Student: The target is a GmrSD restriction endonuclease domain-containing protein from Bacteroidales: MKELFSKNDRDGFYSWSGLRCFLYEYELHLQDNANSKVTWEDFNKRKKEDTIEHIYPQSANDIYWKKRFGHLKPTERRLYLNSLGNLLLLSRSKNSKLQNYDFDKKKCLKSKEGKDIGYYNGSYSEIEVAKESEWTTERIKERGLSMLQFMEERWKFKFKDWEIEKEEIQFPRK

The starting antibody Fv, numbered sequentially along each chain, is: VH: QVQLQESGPGLVAPSQSLSITCTVSGFPLTFYRFNWVRQPPGKGLEWLGMIRLLGVTEYNSALKSRLSISKDNSKSQVFLKMNSLHTDDTARYYCARENIINFIYWGQGTTLTVSS VL: DIVLTQSPASLSASVGETVTITCRASGNVIHSVAWYQQKQGKSPQLLVYYARRLADGVPSRFSGSGSGTQYSLKINSLQPDDFGSYYCQHDRGNKYTFGGGTKLEIK

This is the structural model for those sequences.
Amino acid sequence: MKELFSKNDRDGFYSWSGLRCFLYEYELHLQDNANSKVTWEDFNKRKKEDTIEHIYPQSANDIYWKKRFGHLKPTERRLYLNSLGNLLLLSRSKNSKLQNYDFDKKKCLKSKEGKDIGYYNGSYSEIEVAKESEWTTERIKERGLSMLQFMEERWKFKFKDWEIEKEEIQFPRK
Amino acid sequence: QVQLQESGPGLVAPSQSLSITCTVSGFPLTFYRFNWVRQPPGKGLEWLGMIRLLGVTEYNSALKSRLSISKDNSKSQVFLKMNSLHTDDTARYYCARENIINFIYWGQGTTLTVSS
Amino acid sequence: DIVLTQSPASLSASVGETVTITCRASGNVIHSVAWYQQKQGKSPQLLVYYARRLADGVPSRFSGSGSGTQYSLKINSLQPDDFGSYYCQHDRGNKYTFGGGTKLEIK
């Protein structure tokens, strides 16, 4: 855990081996099931079915994303891209369908059969994200800091006891 | 068990200030957004403002100059302050917890009467 | 700020009837619409969120619909417990606005 926070990695939290486990624990937290037990067997079975979604996408060619992130330097965009607050756990089938669409479409996408397949009809993590009217650098920061605060509570530590500020971990300065 | 309870002065003179406290229990204050809503007698609901998880606030634009929302995580309390009261600020004032589904948990509300 | 215009302001109906309450937004709210019920002397209770999703414990005779600037709450087969006031709400732009309310009265 602590070692992750001392690295300056271009892939940020996206390359963290504990990411999927953390995102699952975060989902349980949002369901207000703090006393729910998650067996290692149940987690591993689900792990094969889930993939990591970049809400602000890797190939952000839509004007929606350019308007909101296009003014940033490429290195800054990559930091936001791989920031904890920009990462979601989705089913493999849903992730492939959401692609690089604008945020509004990611929230309310329908299948050809008219079935809701966007964030509005998803997990509590997806619904949390869908609650935002826009997806911006500020929303990524806020979600990321909230997730780090949960990490401190869930695993009973404080980043400041390691002389680490949560804002610095999420978005290291230059 | 999630609980919210508002407490306030009940009666206040015009031009004075209001301070209402929402005391919460059954959950950590730090993981939720909180909203203030008022309802004048016989009238509809009016959103006043919100405080986000990390302390950023948003206000009803018509009332912004008179409103201040804050919280104390250690006391499990959320505060509403309103300055320069008018008689038409007479209402029942609610706090509501917002998680990821709009306002599920509401307090019972506390009544404020603004009268000379 | 987006303004919500709710109609009708008052509605009389009998048990067993179906009623529809509408909410028009001054701008596109992209499904960020909720519906609340408030019985006299009680706090509001959430019925519908994200335009179409029922809150836990809400009977299926309640339904939400709409898109863009036009949204509706439909109540099929009114029960005695359904009489009270109804409010729409949006949260687009990180600000919340309530509609003016609809008082649903027994005929």

Tutor: Every structure and binding outcome here is a computed prediction rather than a measurement.

Student: What does heavy-chain E98D with light-chain I30V do? E98 forms a salt bridge with target K131, and I30 rests against target D104.

Tutor: The pair is predicted to be neutral and is not kept. D98 preserves the charge and the bridge, which may explain the tolerance, while V30 meets target C108 and Y120.

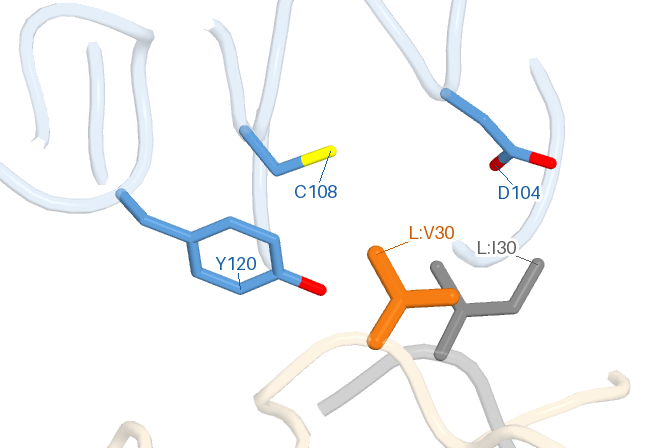
Light-chain I30V near target D104, C108 and Y120, with the old side chain gray, the new orange and target residues blue. In every panel, a dashed line is a polar contact in that particular model; only those that persist from model to model count as bonds in the text.

Student: And heavy-chain R52H/L54V/N99G? R52 bridges to target E132 and E142, L54 touches target L145, and N99 grazes target L30 and K131.

Tutor: Predicted affinity is far lower. No reliable pose emerges, so contacts cannot explain the loss.

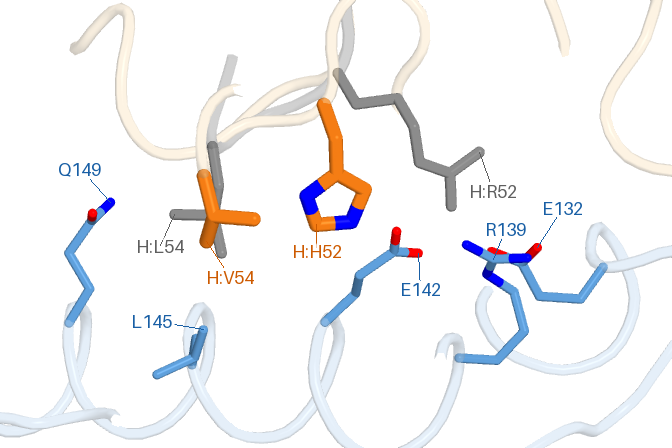
Heavy-chain R52H/L54V near target E132, E142 and L145.

Student: What about light-chain D91K/N94I? D91 pairs with target K131, while N94 brushes target E132, S133 and R139.

Tutor: This mutant is predicted to weaken binding greatly, again without a reliable pose. Placing a positive charge beside K131 is a plausible cause, though N94I may contribute.

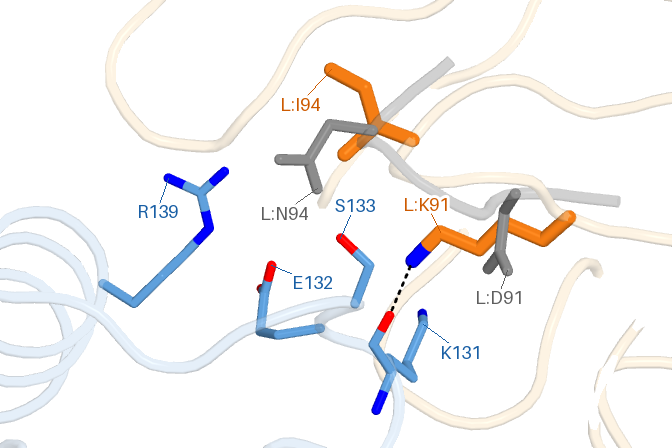
Light-chain D91K/N94I near target K131, E132, S133 and R139.

Student: Take heavy-chain I100V with light-chain R92Y/Y96W. I100 lies against target Y124 and E128, R92 bridges to target D104, and Y96 hardly reaches target K131.

Tutor: Together they are expected to enhance affinity, giving the best design so far. The pose shifts: Y92 hydrogen-bonds to target K107 and covers target K131 and S133, V100's backbone bonds to K131, and heavy-chain I101 takes over Y124 and E128. W96 makes no steady contact. A snugger fit around K131 may be the reason.

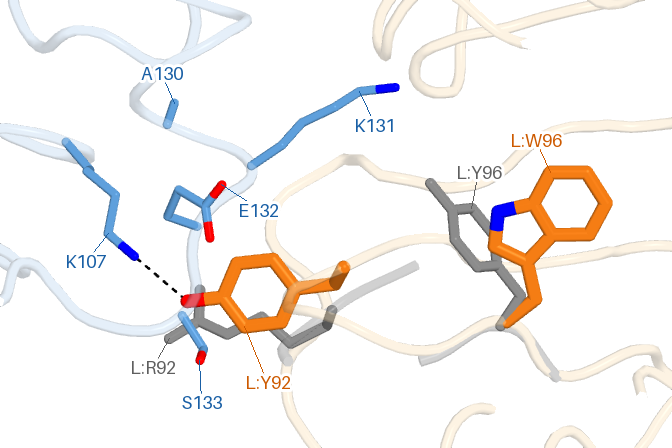
Light-chain R92Y/Y96W near target K107, K131 and S133, with the old binder overlaid on the new pose.

Student: Building on that, what about heavy-chain I101H/F103T with light-chain Y92Q? I101 contacts target Y124, I127 and E128, F103 has no steady partner, and Y92 holds target K107, K131 and S133.

Tutor: They are predicted to be deleterious. The pose moves, H101 turns to target L30, and Q92 only grazes S133. Losing hydrophobic and aromatic packing probably hurts.

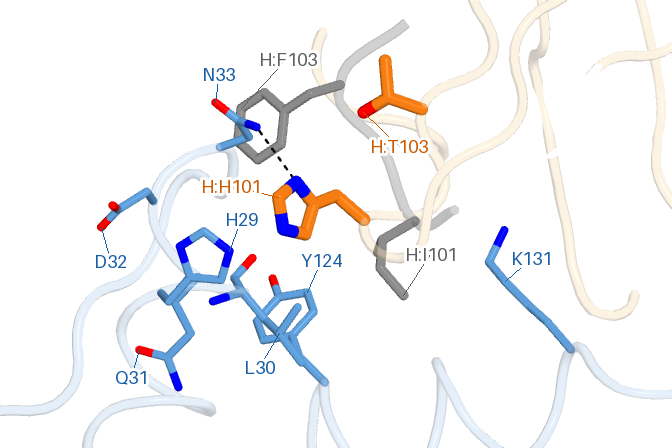
Heavy-chain I101H/F103T near target L30, Y124 and K131.

Student: How does heavy-chain F31G with light-chain S32R fare? F31 leans on target Q149 and E153, and S32 on target K131.

Tutor: Predicted affinity falls. G31 offers Q149 only a backbone hydrogen bond, and heavy-chain I101 and light-chain Y92 lose contacts. The missing ring or R32's positive charge against K131 could be responsible.

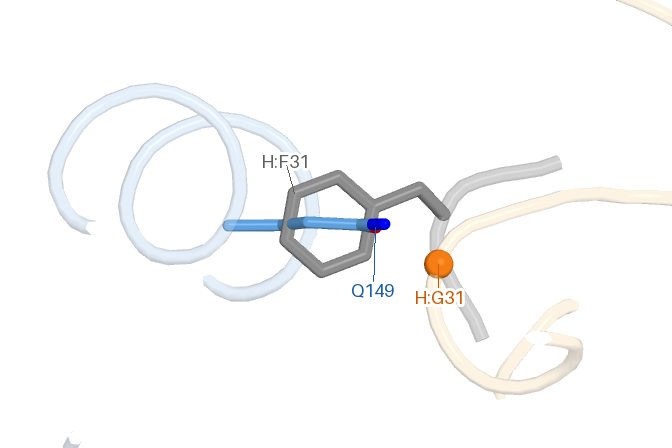
Heavy-chain F31G near target Q149, with the old binder overlaid on the new pose.

Student: And heavy-chain F31A/R52K, replacing that same ring and the arginine bridging target E132 and E142?

Tutor: Predicted affinity is about unchanged, so neither is kept. A31 still touches target Q149 and K52 retains the E142 bridge, which apparently suffices alongside new packing nearby.

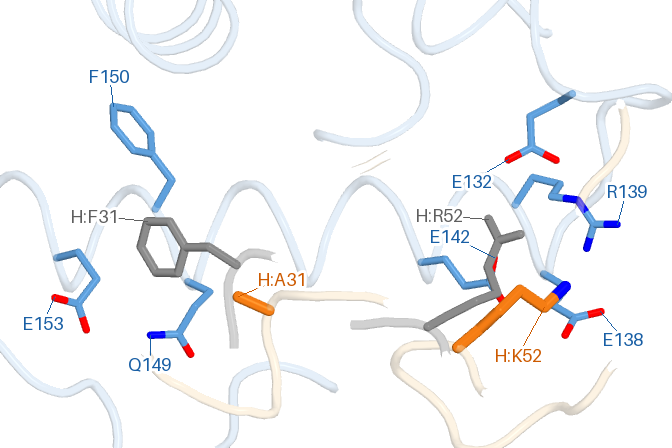
Heavy-chain F31A/R52K near target E132, E142 and Q149.

Student: Consider heavy-chain L54Y/V100I with light-chain H31T. L54 touches target E142 and L145, V100 holds target K131, and H31 meets target Y120.

Tutor: This is expected to reduce affinity. Y54 and T31 keep those partners, but I100 trades K131 for target E128, and light-chain S32 also loses K131. A looser grip on that lysine may explain it.

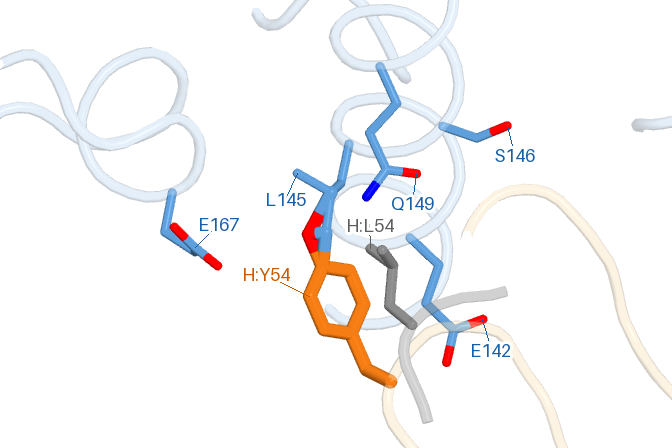
Heavy-chain L54Y near target E142 and L145.

Student: What of heavy-chain R52V/N99Q with light-chain N94T? R52 has its two salt bridges, N99 skims target L30, and N94 skims target E132 and R139.

Tutor: The mutant is predicted to be neutral and is set aside. V52 rests on target E142, which gains a bridge from heavy-chain R33, perhaps compensating for the lost arginine.

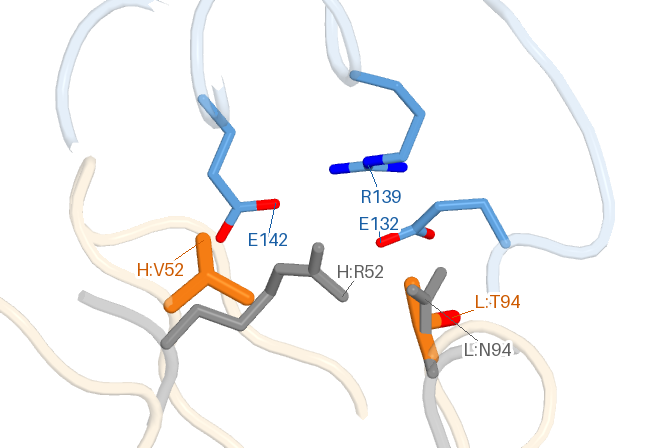
Heavy-chain R52V and light-chain N94T near target E132, R139 and E142.

Student: And light-chain I30L/S32F? I30 now sits against target C108 and Y120, and S32 against target K131.

Tutor: Little change in affinity is predicted, so the best design so far stands. L30 keeps both partners, and F32 reaches target I127, A130 and K131. Lost contacts from light-chain Y49 and Y50 may cancel that gain.

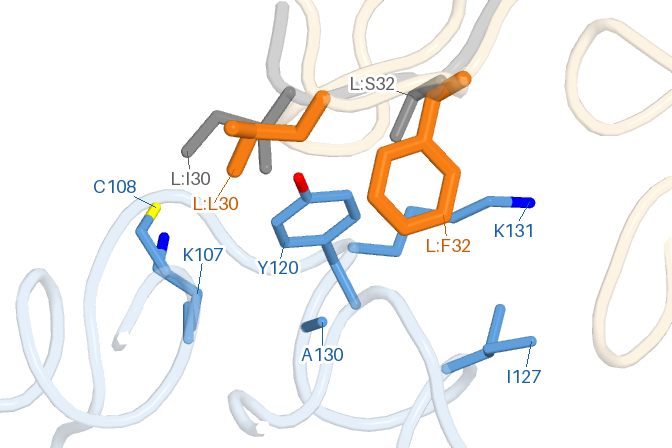
Light-chain I30L/S32F near target C108, Y120, I127 and K131.

Student: What happens with heavy-chain R33A/R52Q and light-chain D91N? Both arginines bridge to target E132, R52 also to target E142, and D91 to target K131.

Tutor: They are predicted to be strongly deleterious. There is no dependable pose to inspect, but removing these charge pairs together probably leaves nothing to compensate.

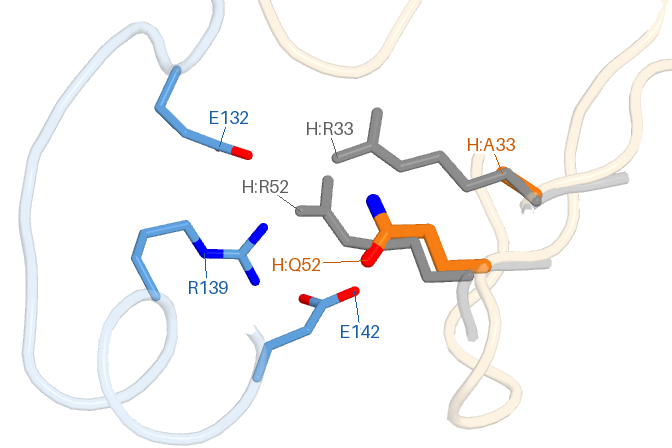
Heavy-chain R33A/R52Q near target E132, R139 and E142.

Student: How about heavy-chain R33P with light-chain Y92G? R33 pairs with target E132, and Y92 engages target K107, K131 and S133.

Tutor: The pair is predicted to weaken binding. In a shifted pose, P33 has no steady contact and G92 bonds to S133 through its backbone. That seems a poor exchange for a salt bridge and a ring.

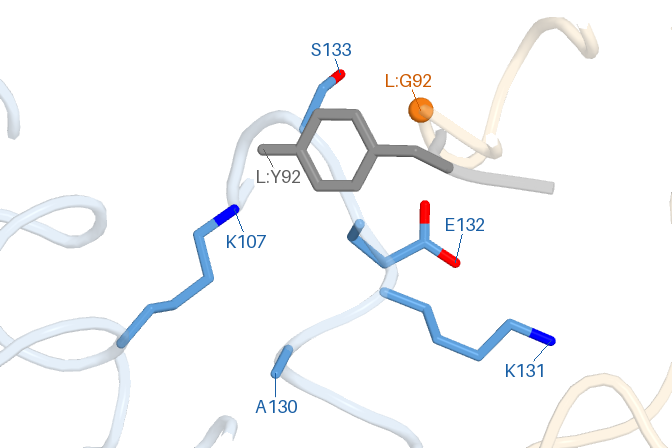
Light-chain Y92G near target K107, K131 and S133.

Student: Take heavy-chain F103L with light-chain Y50E/Y92M. F103 lacks a steady partner, Y50 contacts target Y120, I127 and K131, and Y92 sits as before.

Tutor: Predicted affinity is lower. L103 stays unengaged, E50 scarcely reaches I127, and M92 moves to Y120. The tyrosines' lost packing and hydrogen bonds are the likely cost.

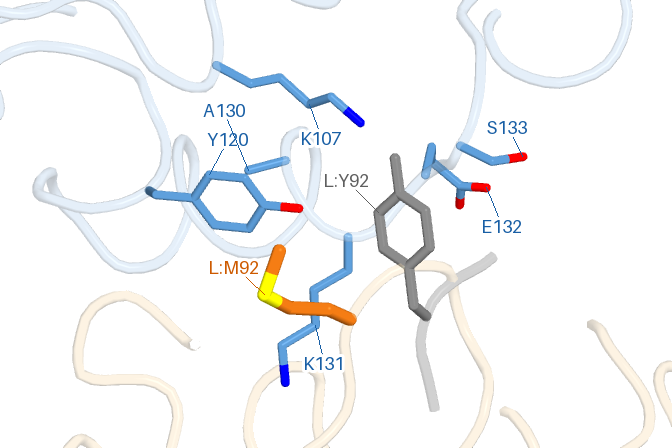
Light-chain Y92M near target K107, Y120 and K131.

Student: And heavy-chain T30Q with light-chain I30L? T30's backbone bonds to target Q149, and I30 touches target C108 and Y120.

Tutor: These are predicted to strengthen binding and are kept. Q30 lies against target W162, heavy-chain F31 gains target K166, and light-chain L30 adds target K107, although heavy-chain V100 loses its hydrogen bond. Broader packing may explain the gain, but neither mutation appears alone.

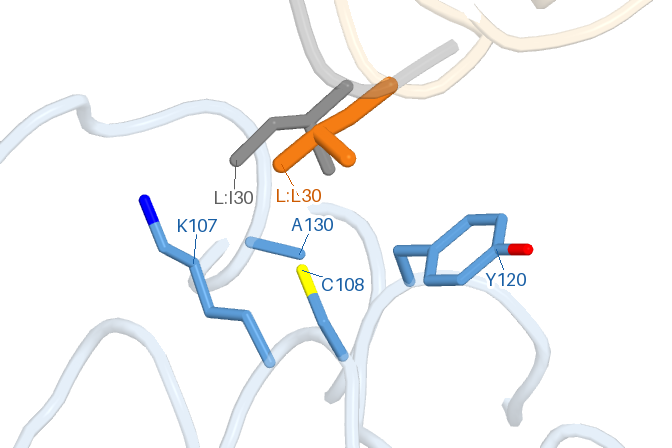
Light-chain I30L near target K107, C108 and Y120.

Student: Which design is best overall?

Tutor: It carries heavy-chain T30Q/I100V and light-chain I30L/R92Y/Y96W. Its predicted affinity is far higher than the starting design's, with moderate confidence in the modelled interface: VH: QVQLQESGPGLVAPSQSLSITCTVSGFPLQFYRFNWVRQPPGKGLEWLGMIRLLGVTEYNSALKSRLSISKDNSKSQVFLKMNSLHTDDTARYYCARENVINFIYWGQGTTLTVSS VL: DIVLTQSPASLSASVGETVTITCRASGNVLHSVAWYQQKQGKSPQLLVYYARRLADGVPSRFSGSGSGTQYSLKINSLQPDDFGSYYCQHDYGNKWTFGGGTKLEIK

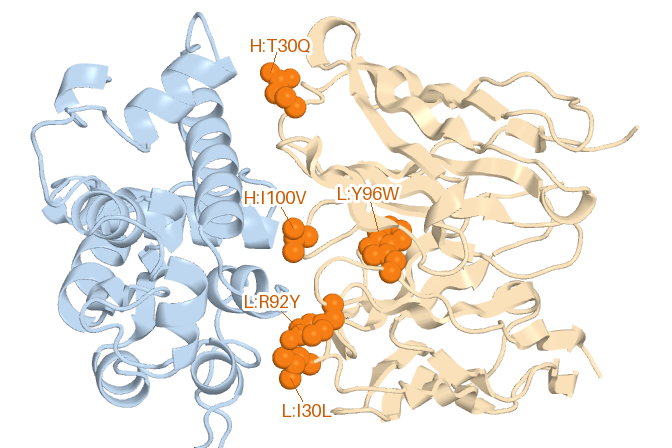
The final complex, with the target pale blue, the binder pale orange and mutated side chains as orange spheres.

Student: What does this target want from a binder?

Tutor: The predictions favor surrounding target K131 with an acid at light-chain 91, tyrosines at light-chain 50 and 92, and a compact valine at heavy-chain 100. They favor aliphatic side chains at heavy-chain 101, against target Y124 and I127, and at light-chain 30, against target C108 and Y120. Glutamine at heavy-chain 30 may help by reaching target W162.

Target E132 and E142 suit positive partners, although heavy-chain 52 tolerates lysine or valine while heavy-chain R33 remains. The predictions argue against stripping several salt bridges, replacing those tyrosines, or placing positive charge at light-chain 32 or 91. Since the mutations come in groups, each preference remains an inference.